Fitting a helical minibinder to an HPt domain

A protein surface that mixes hydrocarbon with charged and polar groups sets a binder two tasks: to cover the greasy patches closely, and to leave each polar group either in water or with a suitable partner. The largely helical site on this target, an HPt domain-containing protein from Flavobacteriales, posed both.

The target sequence was: MVKTTYKHIDLNSLRENTFGNIPIEREIMHLFIDMVEDYIAILDKELPNKNWQELYDATHKIKPNVSMFGIYSLESIIVELENSFRNEENLERIEETAYVVLCAFKEIKEEVQLELNSMQNE

The starting minibinder, 86 residues long, was: MSLAEKAAYAMELGKIYVNIAKSLLRSPLYKDDPAYRKDLRDSIKENEEILAIAEEKPAESIRKFKKVFEKIDDYSAFLGFLKEIM

Computed backbone of the complex, before any changes:
């Protein structure tokens, strides 16, 4: 009966946009987790290598998921990080900003996994 | 799946895509990206046109949805999903 309230995600928008279709929501959540795992891995690998284009591409690709999962707390910082990678600007802060984003996505992945587990337990 | 069942599922995915794309148009994430916002509006229009014919012309609608979703890198999840069911 008690609806789970998450620190980062707000699933109201996703549920409205999918017309409450649980199988499709489940598939979207599985794909989200895969994309987040890939993004975390790219941040971990490519920041030390300073591969700004690949970092930009990965950050740009994750942005729709920030909106789709109602992650309002990341809206400003993800745009800031994307612009820093794209323009190669604010390099002295770029690792700190990326670390904040990386840690947030690790927590977000766990929230979505918890939601998936509750849906499968019916 | 029969052709009719595939077309109905493709319609459902198309409606979901349109809702998500409209939500993205309202998002502050893209306020400074008019090119991306234009792409979203064009994709919405194209999907809505396909939805309008989907019951009458199911095979045509499936081909058109597949073509539209192949253009949408930001929604690669939908393309993979569509490929698996079509």
């Amino acid at each position: 009966m008690v609806k789970t309230t998450y620190k980062h995600i707000d699933l109201n928008s996703l549920r409205e946009n999918t017309f409450g279709n649980i199988p499709i929501e489940r598939e979207i959540m599985h794909l989200f987790i895969d994309m987040v795992e890939d993004y975390i891995a790219i941040l971990d690998k490519e920041l030390p290598n300073k591969n700004w284009q690949e970092l930009y591409d990965a950050t740009h690709k994750i942005k729709p998921n920030v909106s789709m999962f109602g992650i309002y707390s990341l809206e400003s910082i993800i745009v800031e990080l994307e612009n820093s990678f794209r323009n190669e600007e604010n390099l002295e802060r770029i690792e700190e900003t990326a670390y904040v984003v990386l840690c947030a996505f690790k927590e977000i992945k766990e929230e979505v996994q918890l939601e998936l587990n509750s849906m499968q337990n019916e | 799946m029969s052709l009719a069942e595939k077309a109905a599922y493709a319609m459902e995915l198309g409606k979901i895509y349109v809702n998500i794309a409209k939500s993205l148009l309202r998002s502050p994430l893209y306020k400074d990206d008019p090119a991306y916002r234009k792409d979203l509006r064009d994709s919405i229009k194209e999907n809505e046109e396909i939805l309008a014919i989907a019951e009458e012309k199911p095979a045509e609608s499936i081909r058109k949805f597949k073509k539209v979703f192949e253009k949408i890198d930001d929604y690669s999840a939908f393309l993979g999903f569509l490929k698996e069911i079509m």

Every structure here, and every gain, loss or lack of change, was estimated by computation rather than measured.

In the starting model, binder helix 1 laid Tyr9, Glu12, Lys15, Ile16, Asn19 and Ile20 along the target stretch from Asn17 to Ile24. Binder Leu24 met target Pro64, and a binder loop carrying Pro28, Leu29 and Tyr30 lay by target Lys63, Val66, Ser67 and Glu75. Each step edited the best design so far, called the reference, and was compared with it.

Step 1 combined N19I in helix 1 with F81K in helix 4, and the modelled interface deteriorated sharply. Binder Asn19 had hydrogen-bonded to the backbone of target Asn17, which an isoleucine side chain cannot do, while Phe81 had only grazed target Glu27. The variant could not be placed reliably on the target, so the missing bond was only a possible cause.

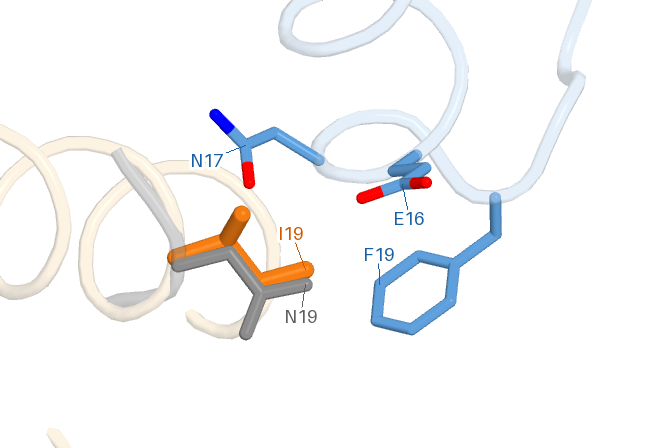
N19I is shown near target Glu16, Asn17 and Phe19, with the variant laid onto the earlier pose, the old side chain gray, the new one orange and target residues blue. Here and below, any dashes link polar atoms that lie close in one sampled model; the text follows the consensus of the predictions, so the two can differ.

In step 2, I16L was predicted to bind more weakly. Leucine touched the same target residues as isoleucine, Thr18, Phe19 and Ile24, but binder Glu12 left target Ile24 and binder Asn19 lost its hydrogen bond. New contacts from binder Tyr75 to target His60, Lys61 and Asn65 did not compensate. Moving the side chain's branch point probably disturbed the seating of helix 1.

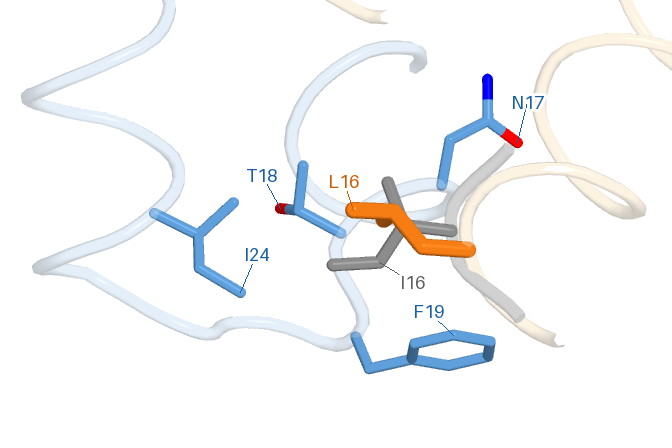
I16L is shown among target Asn17, Thr18, Phe19 and Ile24.

With I16Q and F78M in step 3, the modelled interface deteriorated greatly. Gln16 kept all three target neighbours and added a hydrogen bond to the backbone of target Thr18, yet binder Glu12 and Asn19 suffered the same losses as before. Met78 gave up the phenylalanine's faint touch on target Ile28. An amide may have been a poor exchange for hydrocarbon at position 16, although either edit could have contributed.

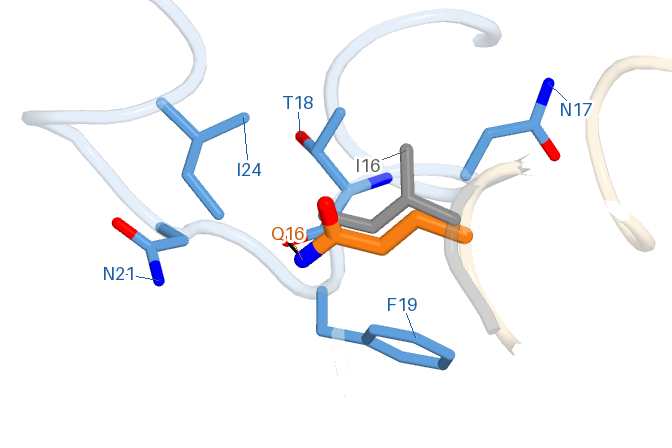
I16Q is shown with target Thr18, Phe19, Asn21 and Ile24.

Step 4 paired S27M with A77T, and predicted binding was much weaker. In the binder loop, Ser27 had lightly touched target Ser67 and Glu75, whereas the longer methionine rested against Ser67. In helix 4, Thr77 lost alanine's marginal contact with target Leu31. The whole binder shifted, bringing its Tyr30 onto target Pro64 and its Glu12 off target Ile24, which suggested that the added bulk did not fit the original arrangement.

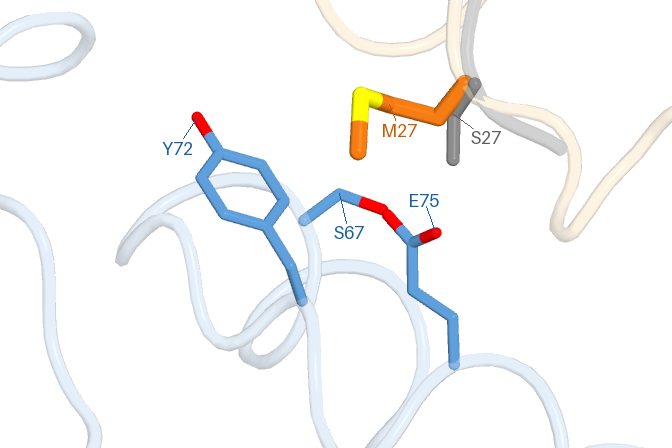
S27M is shown beside target Ser67, Tyr72 and Glu75.

Step 5 introduced G80I and F81L, and the modelled interface improved. Gly80 had made no lasting contact, but isoleucine reached from helix 4 to target Leu31. Leu81 settled against target Glu27, which phenylalanine had only brushed. The added hydrophobic cover plausibly outweighed the loss of a hydrogen bond from the binder's Leu29 backbone to target Lys63. Both edits entered the reference, with their separate shares unknown.

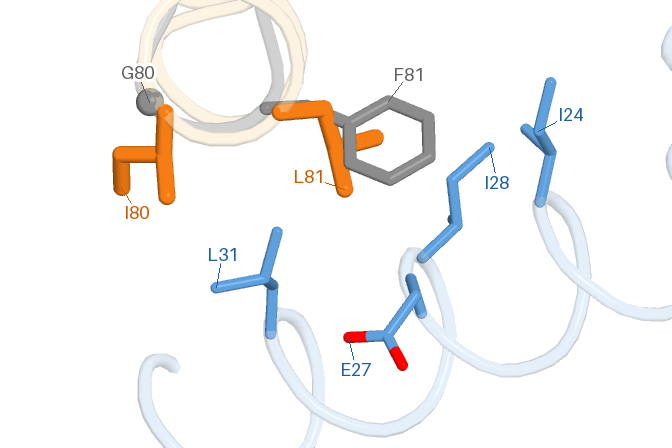
G80I and F81L are shown facing target Ile24, Glu27, Ile28 and Leu31.

E12H, in step 6, left predicted binding about the same. Histidine preserved the glutamate's hydrogen bond to target Asn21 and leaned on target Phe19 in place of Ile24. This looked like an even trade, and the reference kept Glu12.

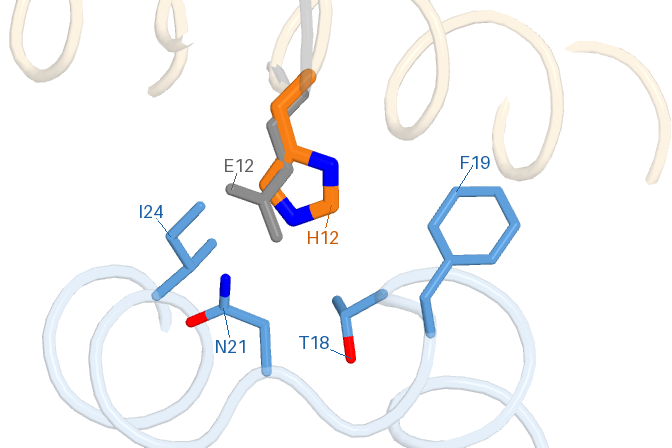
E12H is shown with target Thr18, Phe19, Asn21 and Ile24.

The step 7 variant, carrying D74G and E84R, was predicted to bind more tightly. Binder Glu84 had held a negative charge near target Glu27, and arginine replaced that repulsion with a salt bridge. Gly74 only skimmed target Pro64, where aspartate had rested. Binder Leu29 also regained its backbone hydrogen bond, and Leu81 reached target Leu31. The charge reversal was the most natural explanation, but it was not tested alone. Both edits were carried forward.

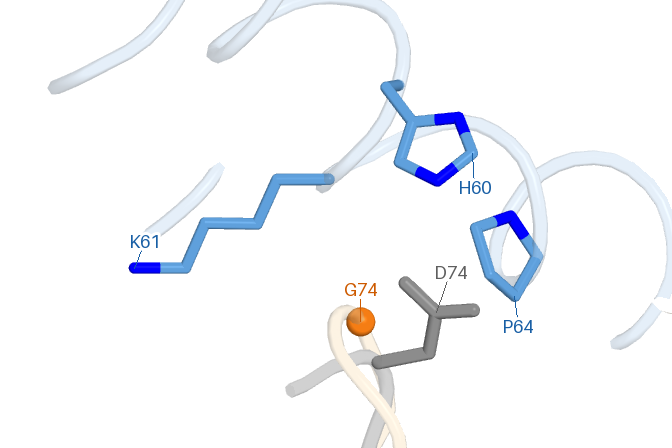
D74G is shown near target His60, Lys61 and Pro64.

In step 8, E12L and D73E made the modelled interface deteriorate. Leu12 added target Phe19 to the existing contact with Ile24, and Glu73 reached target His60, whereas aspartate had just grazed Pro64. However, binder Leu13 came away from target Ile24, and binder Asn19 from target Phe19. Gains at the edited positions may have come at the expense of the fit along helix 1.

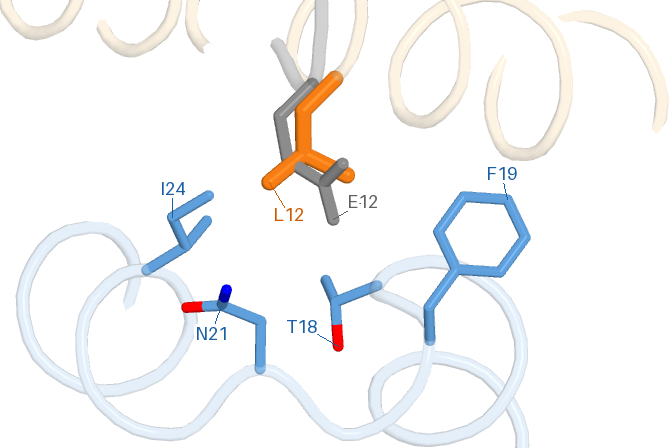
E12L is shown beside target Thr18, Phe19, Asn21 and Ile24.

Step 9 tried A77T alone, and the modelled interface held steady. Alanine and threonine both lay against target Leu31, and binder Tyr36 lost its contact with target His60 at no evident cost. This pointed toward S27M as the trouble in step 4, although the reference had since changed. Ala77 was retained.

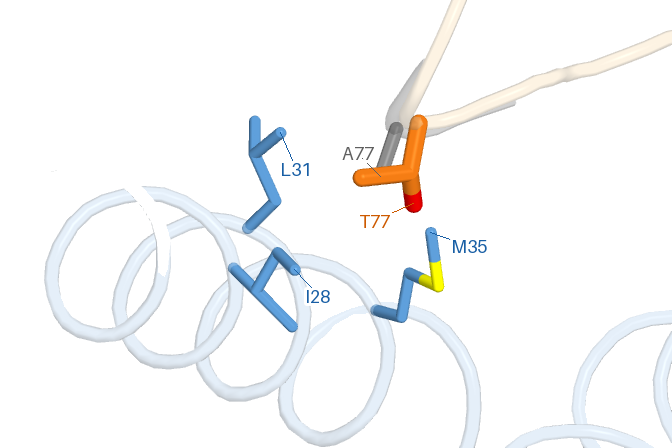
A77T is shown with target Ile28, Leu31 and Met35.

Step 10 joined E12D to I16T, and predicted binding weakened. Both edits shortened side chains in helix 1. Asp12 scarcely reached target Asn21 and Ile24, while Thr16 kept target Thr18 but let go of Phe19 and Ile24. Uncovering these hydrophobic residues probably cost more than a new hydrogen bond from binder Asp73 to target His60 returned.

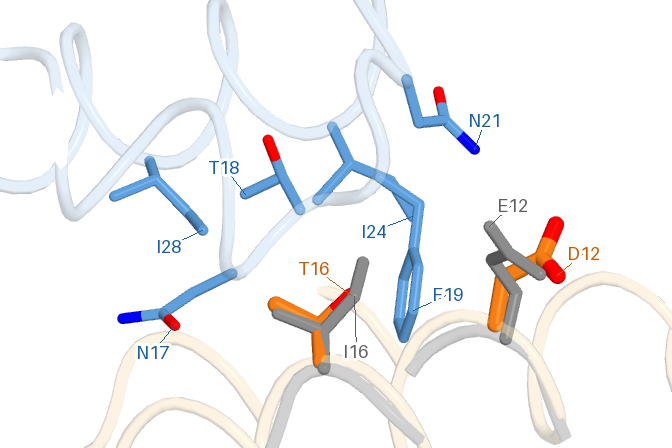
E12D and I16T are shown among target Thr18, Phe19, Asn21 and Ile24.

When step 11 combined I16L with Y75N, the design was predicted to bind far more weakly. This time Leu16 held only target Thr18, and Asn75 lost the contact that tyrosine had made with target Pro64. Binder Leu13 left target Ile24, and the hydrogen bond from binder Asn19 disappeared again. Loosening helices 1 and 4 together may explain the size of the decline.

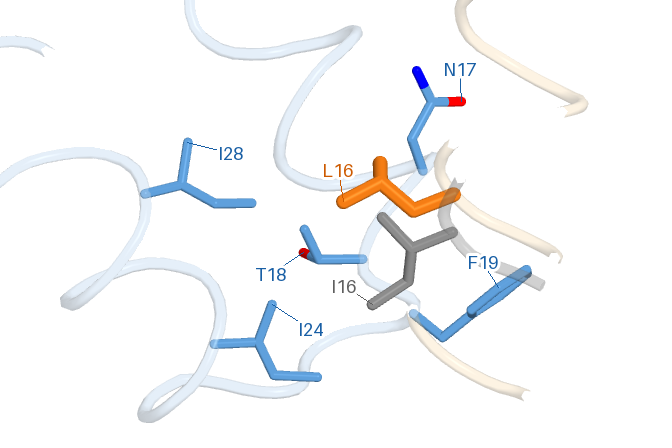
I16L is shown with target Asn17, Thr18, Phe19, Ile24 and Ile28.

Step 12 altered the binder loop with L29I and Y30W, and the modelled interface deteriorated. Ile29 stayed on target Lys63 and Val66, but exchanged Ser67 and Glu75 for Ile78 and Val79 and lost its backbone hydrogen bond to Lys63. Trp30 covered target Pro64 as well as the Lys63 that tyrosine had touched. The loop's exact fit seemed to matter more than extra hydrophobic neighbours.

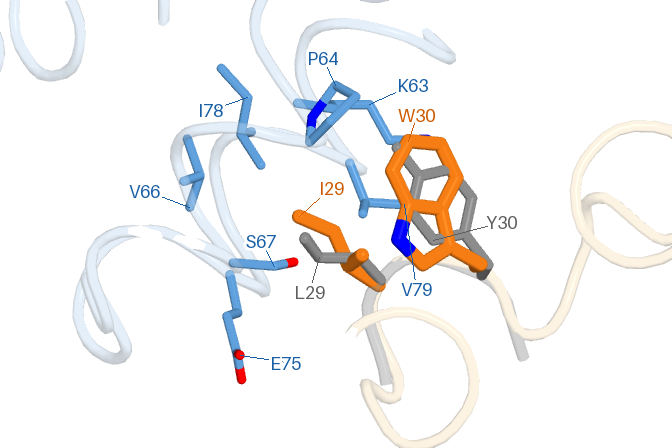
L29I and Y30W are shown against target Lys63, Pro64, Val66, Ser67, Glu75, Ile78 and Val79.

In step 13, Y17A gave tighter predicted binding. Neither tyrosine nor alanine at this helix 1 position made a persistent target contact. Elsewhere, binder Tyr36 and Ala77 lost their contacts with target His60 and Leu31, respectively. The contacts therefore did not explain the gain, which may have arisen within the binder's own fold. Ala17 became part of the reference.

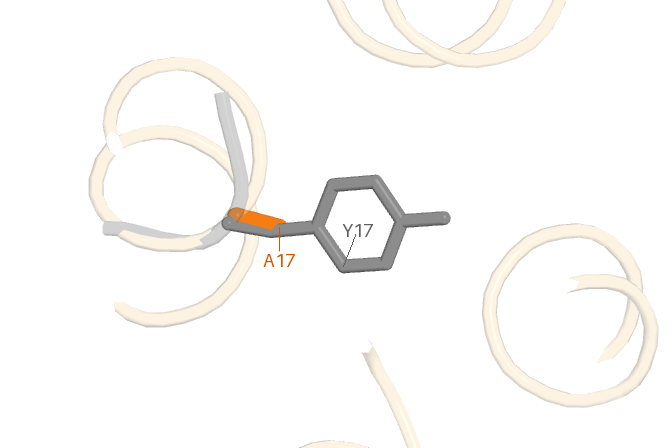
Y17A is shown with no target residue near enough to be drawn.

Step 14 brought D73E together with L81V, and the variant was predicted to bind more weakly. Glu73 turned the aspartate's glancing contacts into packing against target His60 and Lys61, with a hydrogen bond to His60. The shorter Val81 kept target Glu27 but no longer reached Leu31. That hydrophobic loss was a plausible cause, though Glu73 had now appeared in two weaker variants and could not be cleared.

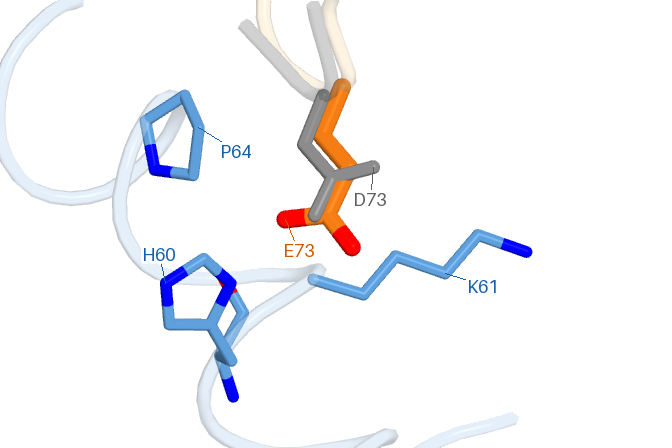
D73E is shown beside target His60, Lys61 and Pro64.

After L81R and R84K in step 15, the modelled interface deteriorated severely. Arg81 kept leucine's contacts with target Glu27 and Leu31 and formed a salt bridge to Glu27, while Lys84 lost the bridge that Arg84 had made. The two arrangements were apparently not equivalent, perhaps because a charge at position 81 had to shed water beside the nonpolar target Leu31.

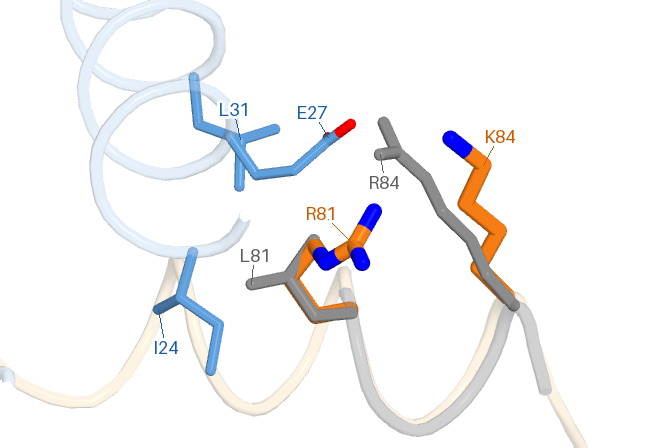
L81R and R84K are shown facing target Ile24, Glu27 and Leu31.

Step 16 made the edits P28D and R84Y, and predicted binding fell steeply. Binder Pro28 had rested on target Glu75, and aspartate put a like charge beside it. The adjacent Leu29 lost both its hydrogen bond to target Lys63 and its contact with Val66. Tyr84 gave up the salt bridge to target Glu27 and found no stable partner. Each edit probably worsened the electrostatics at a different glutamate.

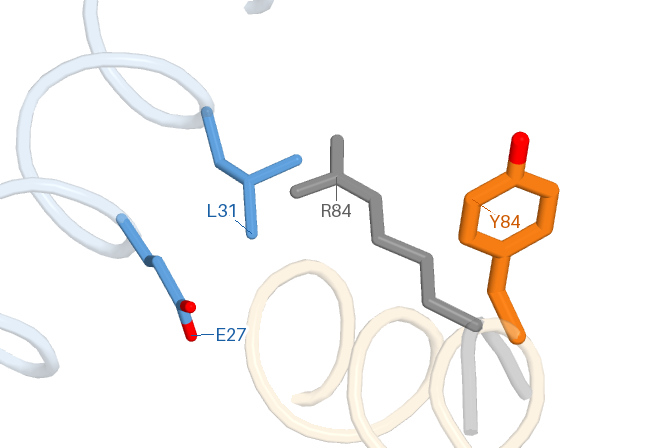
R84Y is shown near target Glu27 and Leu31.

Step 17 tested E12L by itself, with no appreciable change in predicted binding. Leucine gave up the hydrogen bond to target Asn21, kept Ile24 and gained Phe19, so hydrophobic contact apparently made up for the polar one. This cast suspicion on D73E, or on the pairing, in step 8. The reference stayed as it was.

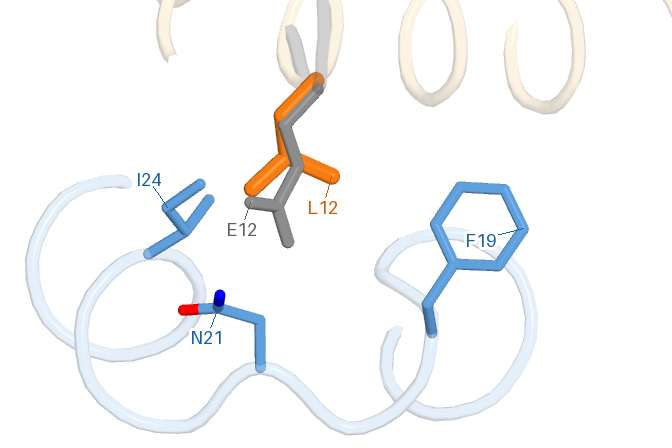
E12L is shown with target Phe19, Asn21 and Ile24.

With P28T in step 18, the modelled interface was about as good as before. Threonine's hydroxyl offered a partner to target Glu75, and a hydrogen bond replaced proline's packing without adding a negative charge. The edit was not carried forward.

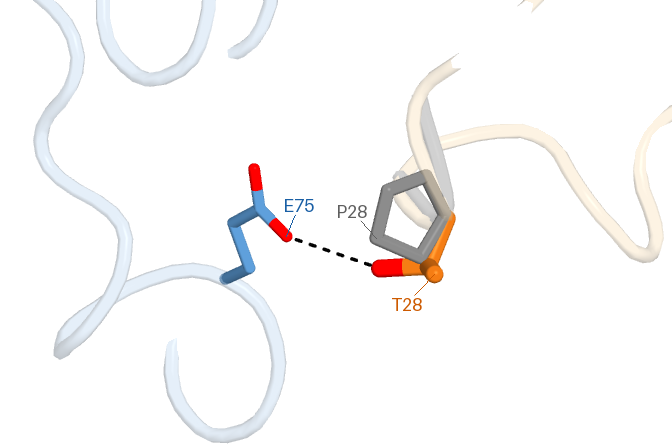
P28T is shown beside target Glu75.

Step 19 combined E12L with D73P, and predicted binding was essentially unchanged. Leu12 again traded target Asn21 for Phe19, while Pro73, like aspartate, only brushed target His60 and Pro64. Position 73 thus seemed not to need a charge. Neither edit was kept.

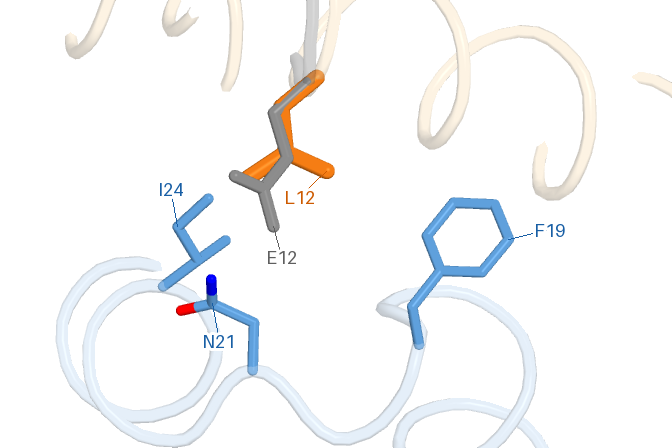
E12L is shown near target Phe19, Asn21 and Ile24.

The best design overall was the reference established in step 13, carrying Y17A, D74G, G80I, F81L and E84R. It was predicted to bind far more tightly than the start, and its interface was modelled with confidence.

Its sequence was: MSLAEKAAYAMELGKIAVNIAKSLLRSPLYKDDPAYRKDLRDSIKENEEILAIAEEKPAESIRKFKKVFEKIDGYSAFLILLKRIM

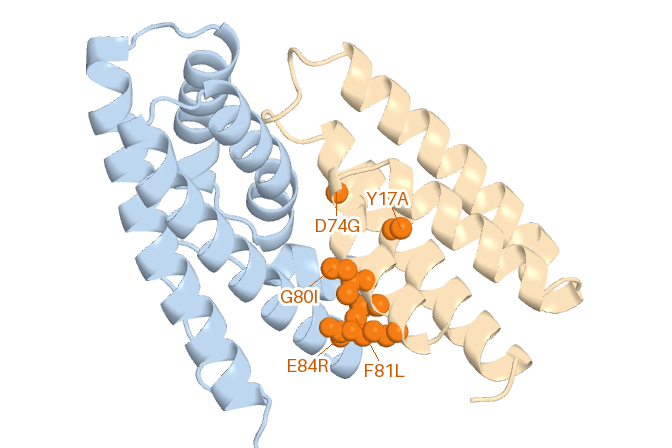
The final complex is shown with the target pale blue, the binder pale orange and the side chains that differ from the start as orange spheres.

Against this target, the predictions favored three areas of contact. On binder helix 1, they favored isoleucine at position 16 against target Thr18, Phe19 and Ile24, with binder Asn19 bonded to the backbone of target Asn17. Every variant that replaced Ile16 fared worse, even with leucine as the only edit, whereas position 12 accepted glutamate, histidine or leucine. Alanine was preferred to tyrosine at position 17, for no clear reason. In the binder loop, the predictions favored Leu29 and Tyr30 at target Lys63, with an uncharged proline or threonine at position 28 beside target Glu75. On helix 4, they favored hydrophobic Ile80 and Leu81 over target Leu31, and Arg84, introduced along with Gly74, opposite target Glu27.

The changes to avoid, inferred mostly from paired edits, were polar residues at binder position 16, a long side chain at 27, a negative charge at 28 or 84, glutamate at 73, and a shortened or charged side chain at 81. Several variants gained contacts and still declined, so an added contact was best judged alongside the packing and hydrogen bonds it displaced.